User: The target is acyl-CoA thioester hydrolase from Desulfovibrionales.

Target sequence: MPKLSENFPQPEVWHKHKVFYGETDAMGVVYYANYLKWFEIARNTYISQQGLTYSEIEAKGVFLPVREAHCRYYKPAHFDEIIYIRAAISEWKRASFKFIYEITNYEKSIVLALGYTVHPCVDKKGKPIAVPSWLKQACTIT

Starting nanobody, numbered sequentially: DVQLQASGGGSVQAGGSLRLSCVASQNISSFKNVGWYRQVPGSQRERVALIVEDDTFYAGSVEGRFTISRDNAKNSIYLQMNNLKPEDSAVYYCRAHSSRPYWGQGTQVTVSS

Co-folded model of the target and the binder:
Amino acid sequence: MPKLSENFPQPEVWHKHKVFYGETDAMGVVYYANYLKWFEIARNTYISQQGLTYSEIEAKGVFLPVREAHCRYYKPAHFDEIIYIRAAISEWKRASFKFIYEITNYEKSIVLALGYTVHPCVDKKGKPIAVPSWLKQACTIT
Amino acid sequence: DVQLQASGGGSVQAGGSLRLSCVASQNISSFKNVGWYRQVPGSQRERVALIVEDDTFYAGSVEGRFTISRDNAKNSIYLQMNNLKPEDSAVYYCRAHSSRPYWGQGTQVTVSS
């Protein structure tokens, strides 16, 4: 069983989520694809913590689609459980960056899932562009 | 730890101006993410203005009326507020962000009709 990372990248967020009935199958176990939605929610919380909105980033001509998503499931989440989604940016490349995620139980004592997403920076037409300095600086310790 | 001291609030009539100041306890030239937020009792704290590196961002409700600036030599962050409206009344907090946010104690702005 994996442990919570002790050297998780900073800044980080912990997004609290209560599992809804609509996220589960008939057995009360969360359907695997909903973990990717939880990753998205955590990214929104992360960006908000930096003082930005996705609308403002897009207004500057920068778009951040998902090129890769990966989730590994260790223990199921169940209806009506409270979980945490931990998120941070772990890597910056010239034209992309990577979020990593740890999903835990309420006590933050058990890892339920681990994952990552990779985000190219693109213009409105989908062409790759360099990660803007201001975006990187908003999200890093300097 | 960084300590931030906000000042410059007060009461003004609608259409008036105020300049808020935020002085840091240490050199803030390395903080690339600084800003001003405001809060009305019972509401969430909202971002008003932000500087990230050389770029500025404003809440739509204040764009064209407010100007954020910084003076690294004075360890200070400023908010020039022009053409003030009653809905701008709030406690204003300065913020400097690195690995985590640091907040000033707030300064009250009250705009009367």
């Amino acid at each position: 069983m994996p442990k919570l990372s002790e050297n998780f990248p900073q800044p980080e967020v912990w997004h609290k989520h209560k599992v809804f009935y609509g996220e589960t199958d008939a057995m009360g176990v969360v359907y695997y694809a909903n973990y990717l939605k939880w990753f998205e929610i955590a990214r929104n919380t992360y960006i908000s913590q930096q003082g930005l909105t996705y609308s403002e980033i897009e207004a500057k001509g920068v778009f951040l689609p998902v090129r890769e998503a990966h989730c590994r499931y260790y223990k199921p989440a169940h209806f009506d459980e409270i979980i945490y989604i931990r998120a941070a940016i772990s890597e910056w490349k010239r034209a992309s960056f990577k979020f990593i995620y740890e999903i835990t139980n309420y006590e933050k004592s058990i890892v339920l899932a681990l994952g990552y997403t990779v985000h190219p920076c693109v213009d409105k037409k989908g062409k790759p562009i360099a990660v803007p300095s201001w975006l990187k600086q908003a999200c890093t310790i300097t | 730890d960084v300590q931030l001291q906000a000042s410059g609030g007060g009461s003004v009539q609608a259409g008036g101006s105020l300049r808020l100041s935020c002085v840091a306890s240490q050199n803030i030239s390395s903080f690339k993410n600084v800003g001003w937020y405001r809060q009305v009792p019972g509401s969430q704290r909202e971002r008003v203005a932000l500087i990230v590196e050389d770029d500025t961002f404003y809440a739509g409700s204040v764009e064209g009326r407010f100007t954020i600036s910084r003076d690294n030599a004075k360890n200070s962050i400023y908010l020039q507020m022009n053409n003030l409206k009653p809905e701008d009344s709030a406690v204003y907090y300065c913020r400097a962000h690195s690995s985590r946010p640091y907040w000033g104690q707030g300064t009250q702005v009250t705009v009367s009709s």

Reply: Every structure and change in binding described here is predicted rather than measured.

User: The binder's N33, in CDR1, hydrogen-bonds to the backbone of target Q50. Gain, loss or no change from N33→W?

Reply: A predicted loss, so the starting design remains the baseline. The candidate has no reliable pose. Tryptophan may be too bulky for a site where a small polar group reaches the target's backbone.

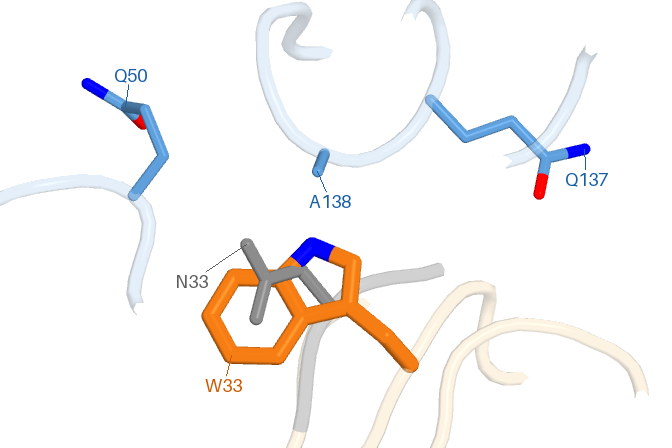
N33→W near target Q50, Q137 and A138, with the old side chain gray, the new one orange and target residues blue. Each close-up shows one of several predicted models, with close polar atoms joined by dashes; some don't hold up in repeat predictions, and the text doesn't count them.

User: S99, in CDR3, only grazes target I141. Is S99→R a gain-of-affinity mutation?

Reply: Yes, predicted affinity improves, and this becomes the baseline. R99 packs against I141. Arginine's long hydrocarbon stem probably covers a nonpolar surface that serine can hardly reach.

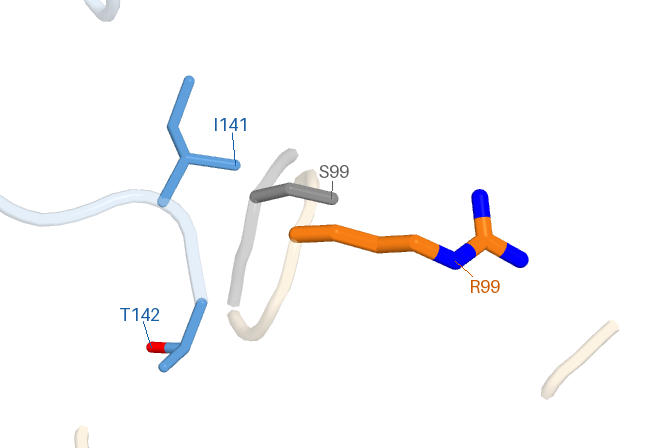
S99→R near target I141 and T142, with the old binder laid onto the new pose.

User: D55, in CDR2, forms a salt bridge with target K60 and packs against W134. Before I put D55→V on the order sheet, does it hurt binding?

Reply: No, it is predicted to help, and it is carried forward. V55 gives up the salt bridge but packs against both K60 and W134. A nonpolar group beside the tryptophan ring and lysine's stem may be worth more than the charge pair.

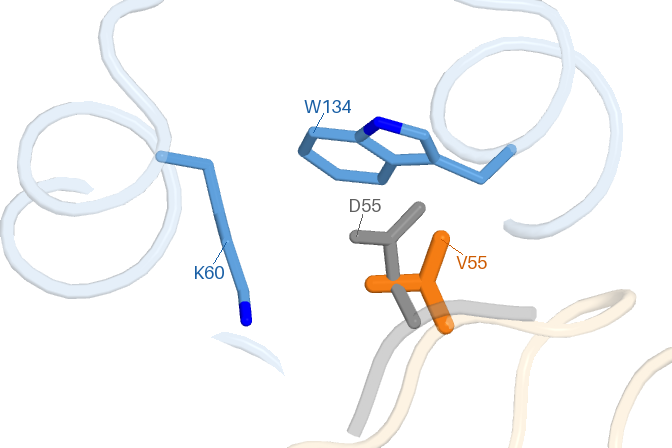
D55→V with target K60 and W134.

User: K32, in CDR1, rests against target Q137. What's the binding outcome of K32→N?

Reply: A computed improvement, and N32 joins the baseline. It keeps the packing and adds a hydrogen bond to Q137. Its short amide can both donate and accept hydrogen bonds, which likely suits a glutamine partner.

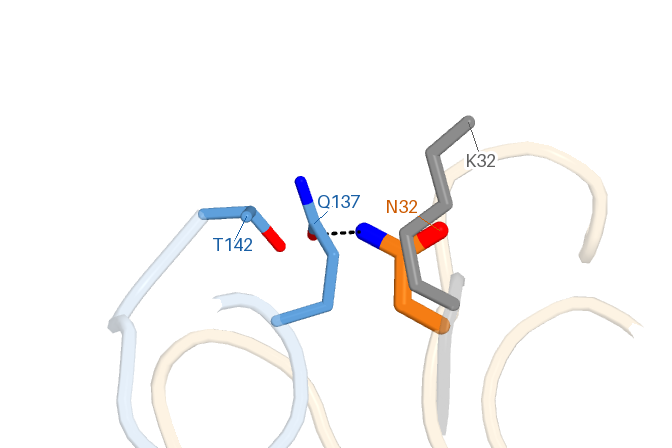
K32→N near target Q137 and T142.

User: F57, in CDR2, packs against target L52, E56, K60 and W134. Gain, loss or no change from F57→M?

Reply: A large predicted loss, so F57 stays. Methionine touches the same residues, so the contacts alone don't explain it. A flexible chain may fill this space less well than a flat, rigid ring.

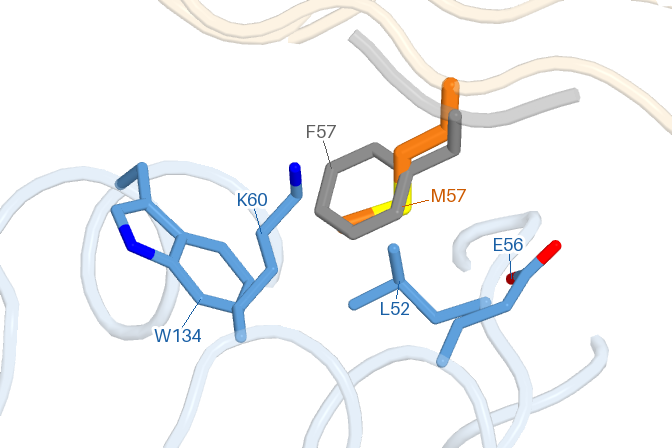
F57→M among target L52, E56, K60 and W134.

User: V55 lies against target K60 and W134, which F57 also touches along with L52 and E56. Does V55→I + F57→L raise affinity?

Reply: No, it sharply reduces predicted affinity, and neither mutation is kept. The candidate has no dependable pose. Reshaping both side chains may spoil the fit around W134, but this pair alone can't show which is responsible.

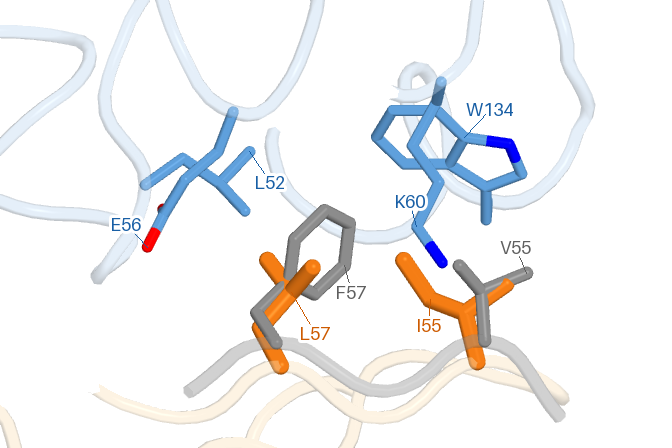
V55→I + F57→L with target L52, E56, K60 and W134.

User: Take F57→L alone, replacing the ring that meets target L52, E56, K60 and W134. Does binding suffer?

Reply: Yes, predicted binding suffers badly, and the baseline stands. L57 reaches only L52, and V55 loses K60, although the binder's N33 picks up a hydrogen bond to the Q50 backbone. Leucine seems unable to span the patch. It could account for the previous loss by itself, leaving the effect of I55 unknown.

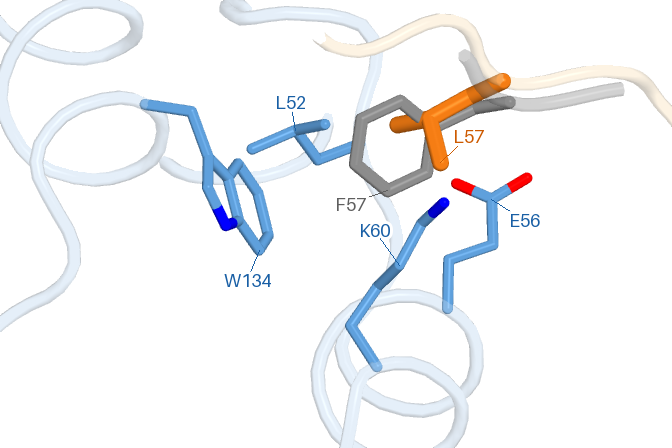
F57→L with target L52, E56, K60 and W134.

User: With F57 still against those same target residues, what's the binding outcome of F57→Y?

Reply: A large computed reduction, with no trustworthy pose, so phenylalanine is retained. Tyrosine adds only a hydroxyl, which may lack room or a polar partner. Together, the replacements suggest that the site needs phenylalanine's particular shape and nonpolar edge.

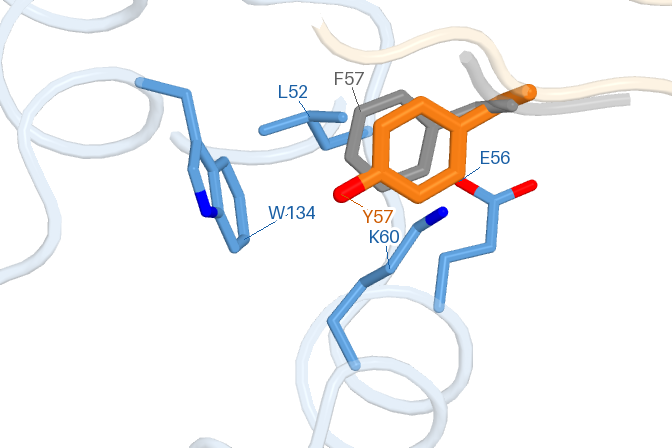
F57→Y with target L52, E56, K60 and W134.

User: In the current baseline, N33 just brushes target Q137 and A138, and H97 in CDR3 has no consistent contact. Gain, loss or no change from N33→S + H97→K?

Reply: A predicted gain, and both enter the baseline. S33 lightly touches target Q50, while K97 hydrogen-bonds to it. Lysine's reach may help, and serine may leave more room, but neither can take the credit alone.

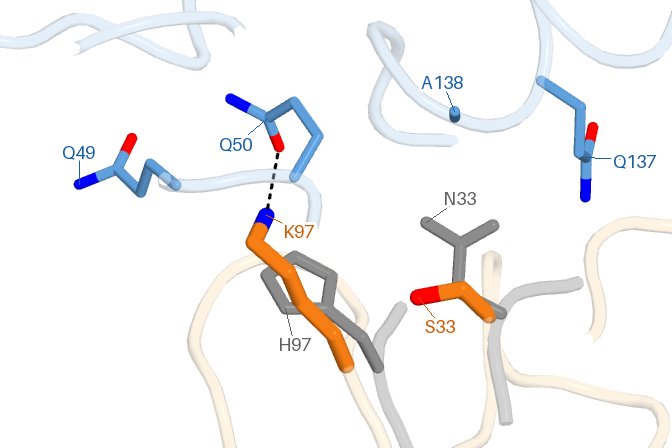
N33→S + H97→K near target Q49, Q50, Q137 and A138.

User: P101, in CDR3, makes no lasting contact with the target. Is P101→I a gain-of-affinity mutation?

Reply: Yes, modelled affinity improves, and I101 is adopted. It only skims target Q49. Elsewhere, N32 gains packing against Q137 and I141 and a hydrogen bond to T140, while R99 loses I141. The benefit is probably indirect: removing proline's backbone constraint may let the loops settle differently.

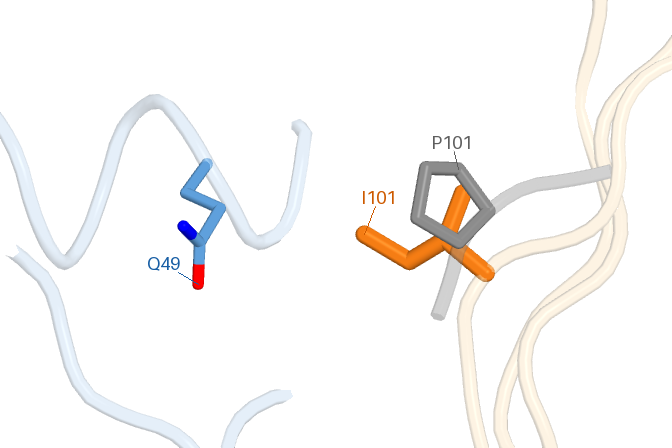
P101→I near target Q49.

User: N32 now hydrogen-bonds to the backbone of target Q137, T140 and T142 and to both threonine side chains, and packs against Q137 and I141. Before I order N32→S, does it hurt binding?

Reply: Yes, binding is expected to suffer, so N32 stays. Serine keeps only the Q137 packing and the bond to the T140 backbone. The binder's S30 gains a backbone hydrogen bond to T142, but K97 loses its bond to T140. A short hydroxyl apparently cannot serve as many partners as the amide.

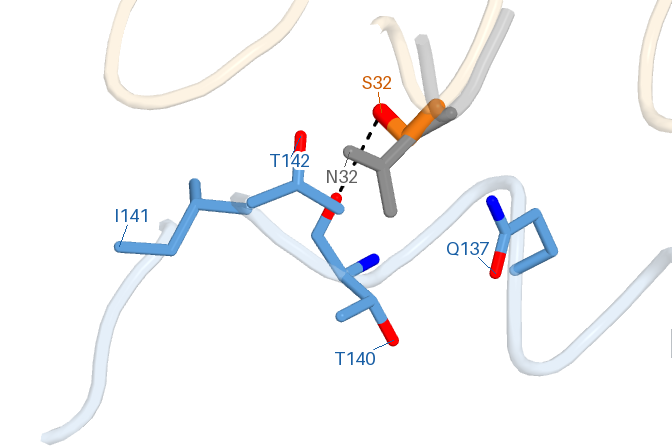
N32→S with target Q137, T140, I141 and T142.

User: R95, in CDR3, hydrogen-bonds to the backbone of target Q49. What's the binding outcome of R95→H?

Reply: A predicted reduction, leaving the baseline unchanged. H95 holds no stable contact, probably because it is too short. R99 gains packing against T142, but N32 loses I141, and K97 and S98 lose their bonds to the backbone of T140 and T142, respectively.

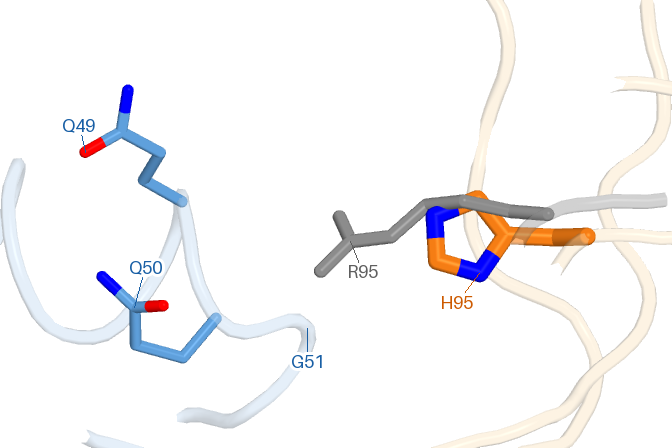
R95→H near target Q49, Q50 and G51.

User: K97 hydrogen-bonds to target Q50 and to the backbone of A138 and T140. Gain, loss or no change from K97→G?

Reply: A large predicted loss, so K97 is kept. Glycine makes no persistent contact. N32 loses its Q137 packing and its bonds to the Q137 and T140 backbone, though it gains one to the Q137 side chain and R99 bonds to T142. Lysine's amine likely ties separate stretches of the target to the binder, and glycine may also loosen CDR3.

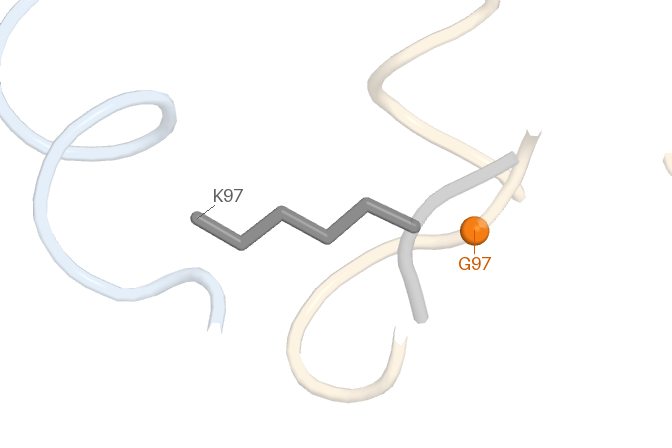
K97→G, with the old binder laid onto the new pose and no target residue close enough to be drawn.

User: V52, in CDR2, packs against target W134, Q137 and A138. Does V52→I raise affinity?

Reply: No, it reduces computed affinity, and valine stays. I52 keeps those contacts and adds target L52, while R99 regains I141. However, N32 loses a hydrogen bond to T140, and S98 loses its backbone bond to T142. The extra carbon may nudge the binder out of its best alignment.

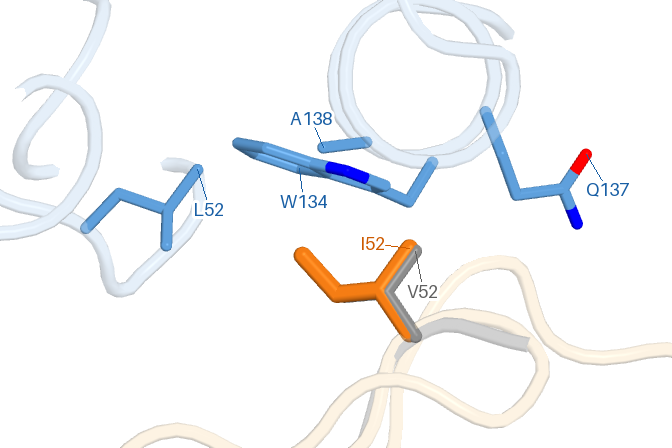
V52→I with target L52, W134, Q137 and A138.

User: The binder's L50, in CDR2, packs against target G51 and L52. Before L50→V goes on the order sheet, does it hurt binding?

Reply: Yes, predicted binding suffers greatly, and the mutation is dropped. V50 hardly reaches either residue. S30 and N32 gain contacts with T142, while S98 loses its bond there. The shorter side chain probably leaves a gap over G51, which has no side chain to fill it.

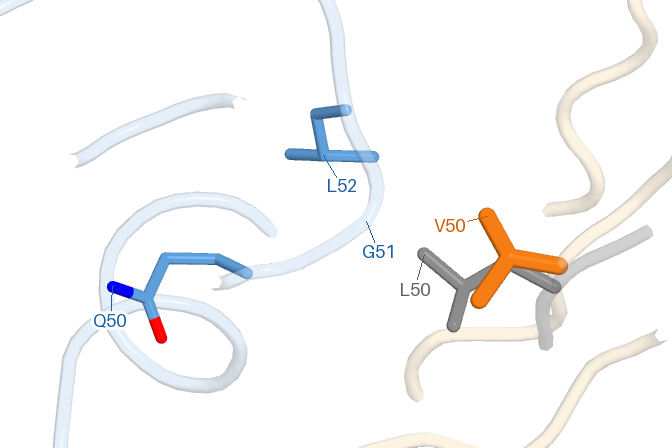
L50→V near target Q50, G51 and L52.

User: Which design is best overall, and what does this target want from a binder?

Reply: The best carries K32→N + N33→S + D55→V + H97→K + S99→R + P101→I. It is predicted to bind far better than the start, with a confidently modelled interface.

Final sequence: DVQLQASGGGSVQAGGSLRLSCVASQNISSFNSVGWYRQVPGSQRERVALIVEDVTFYAGSVEGRFTISRDNAKNSIYLQMNNLKPEDSAVYYCRAKSRRIYWGQGTQVTVSS

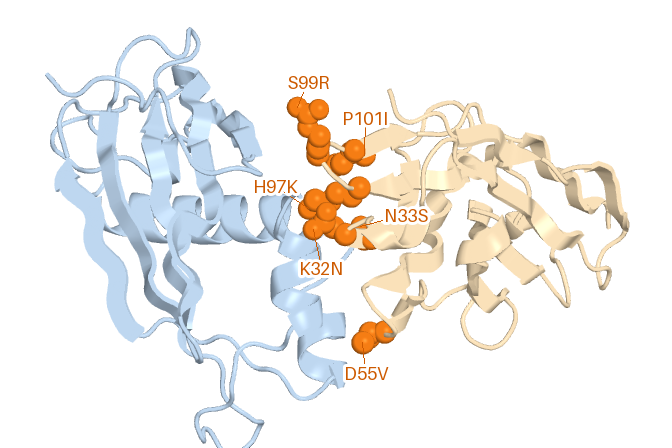
The final complex, with the target pale blue, the binder pale orange and side chains that differ from the start as orange spheres.

The predictions favor closely fitted nonpolar side chains in CDR2: L50 over target G51 and L52, V52 against W134, Q137 and A138, V55 against K60 and W134, and F57 across L52, E56, K60 and W134.

Around that core, they favor polar groups that reach the target's backbone: an amide at binder position 32 for Q137, T140 and T142, arginine at 95 for Q49, and lysine at 97 for A138 and T140 as well as the Q50 side chain. Arginine at 99 and isoleucine at 101 are also preferred, though neither holds a firm final contact.

Other binder contacts are untested by mutation. Framework R47 pairs with target E56 and bonds to G51, E53 bonds to S133 and W134, and the backbones of T56 and S98 bond to K60 and T142, respectively.

The predictions argue against tryptophan at binder position 33, shorter side chains at 32, 50, 95 or 97, extra bulk at 52, and replacing F57 even with similar residues.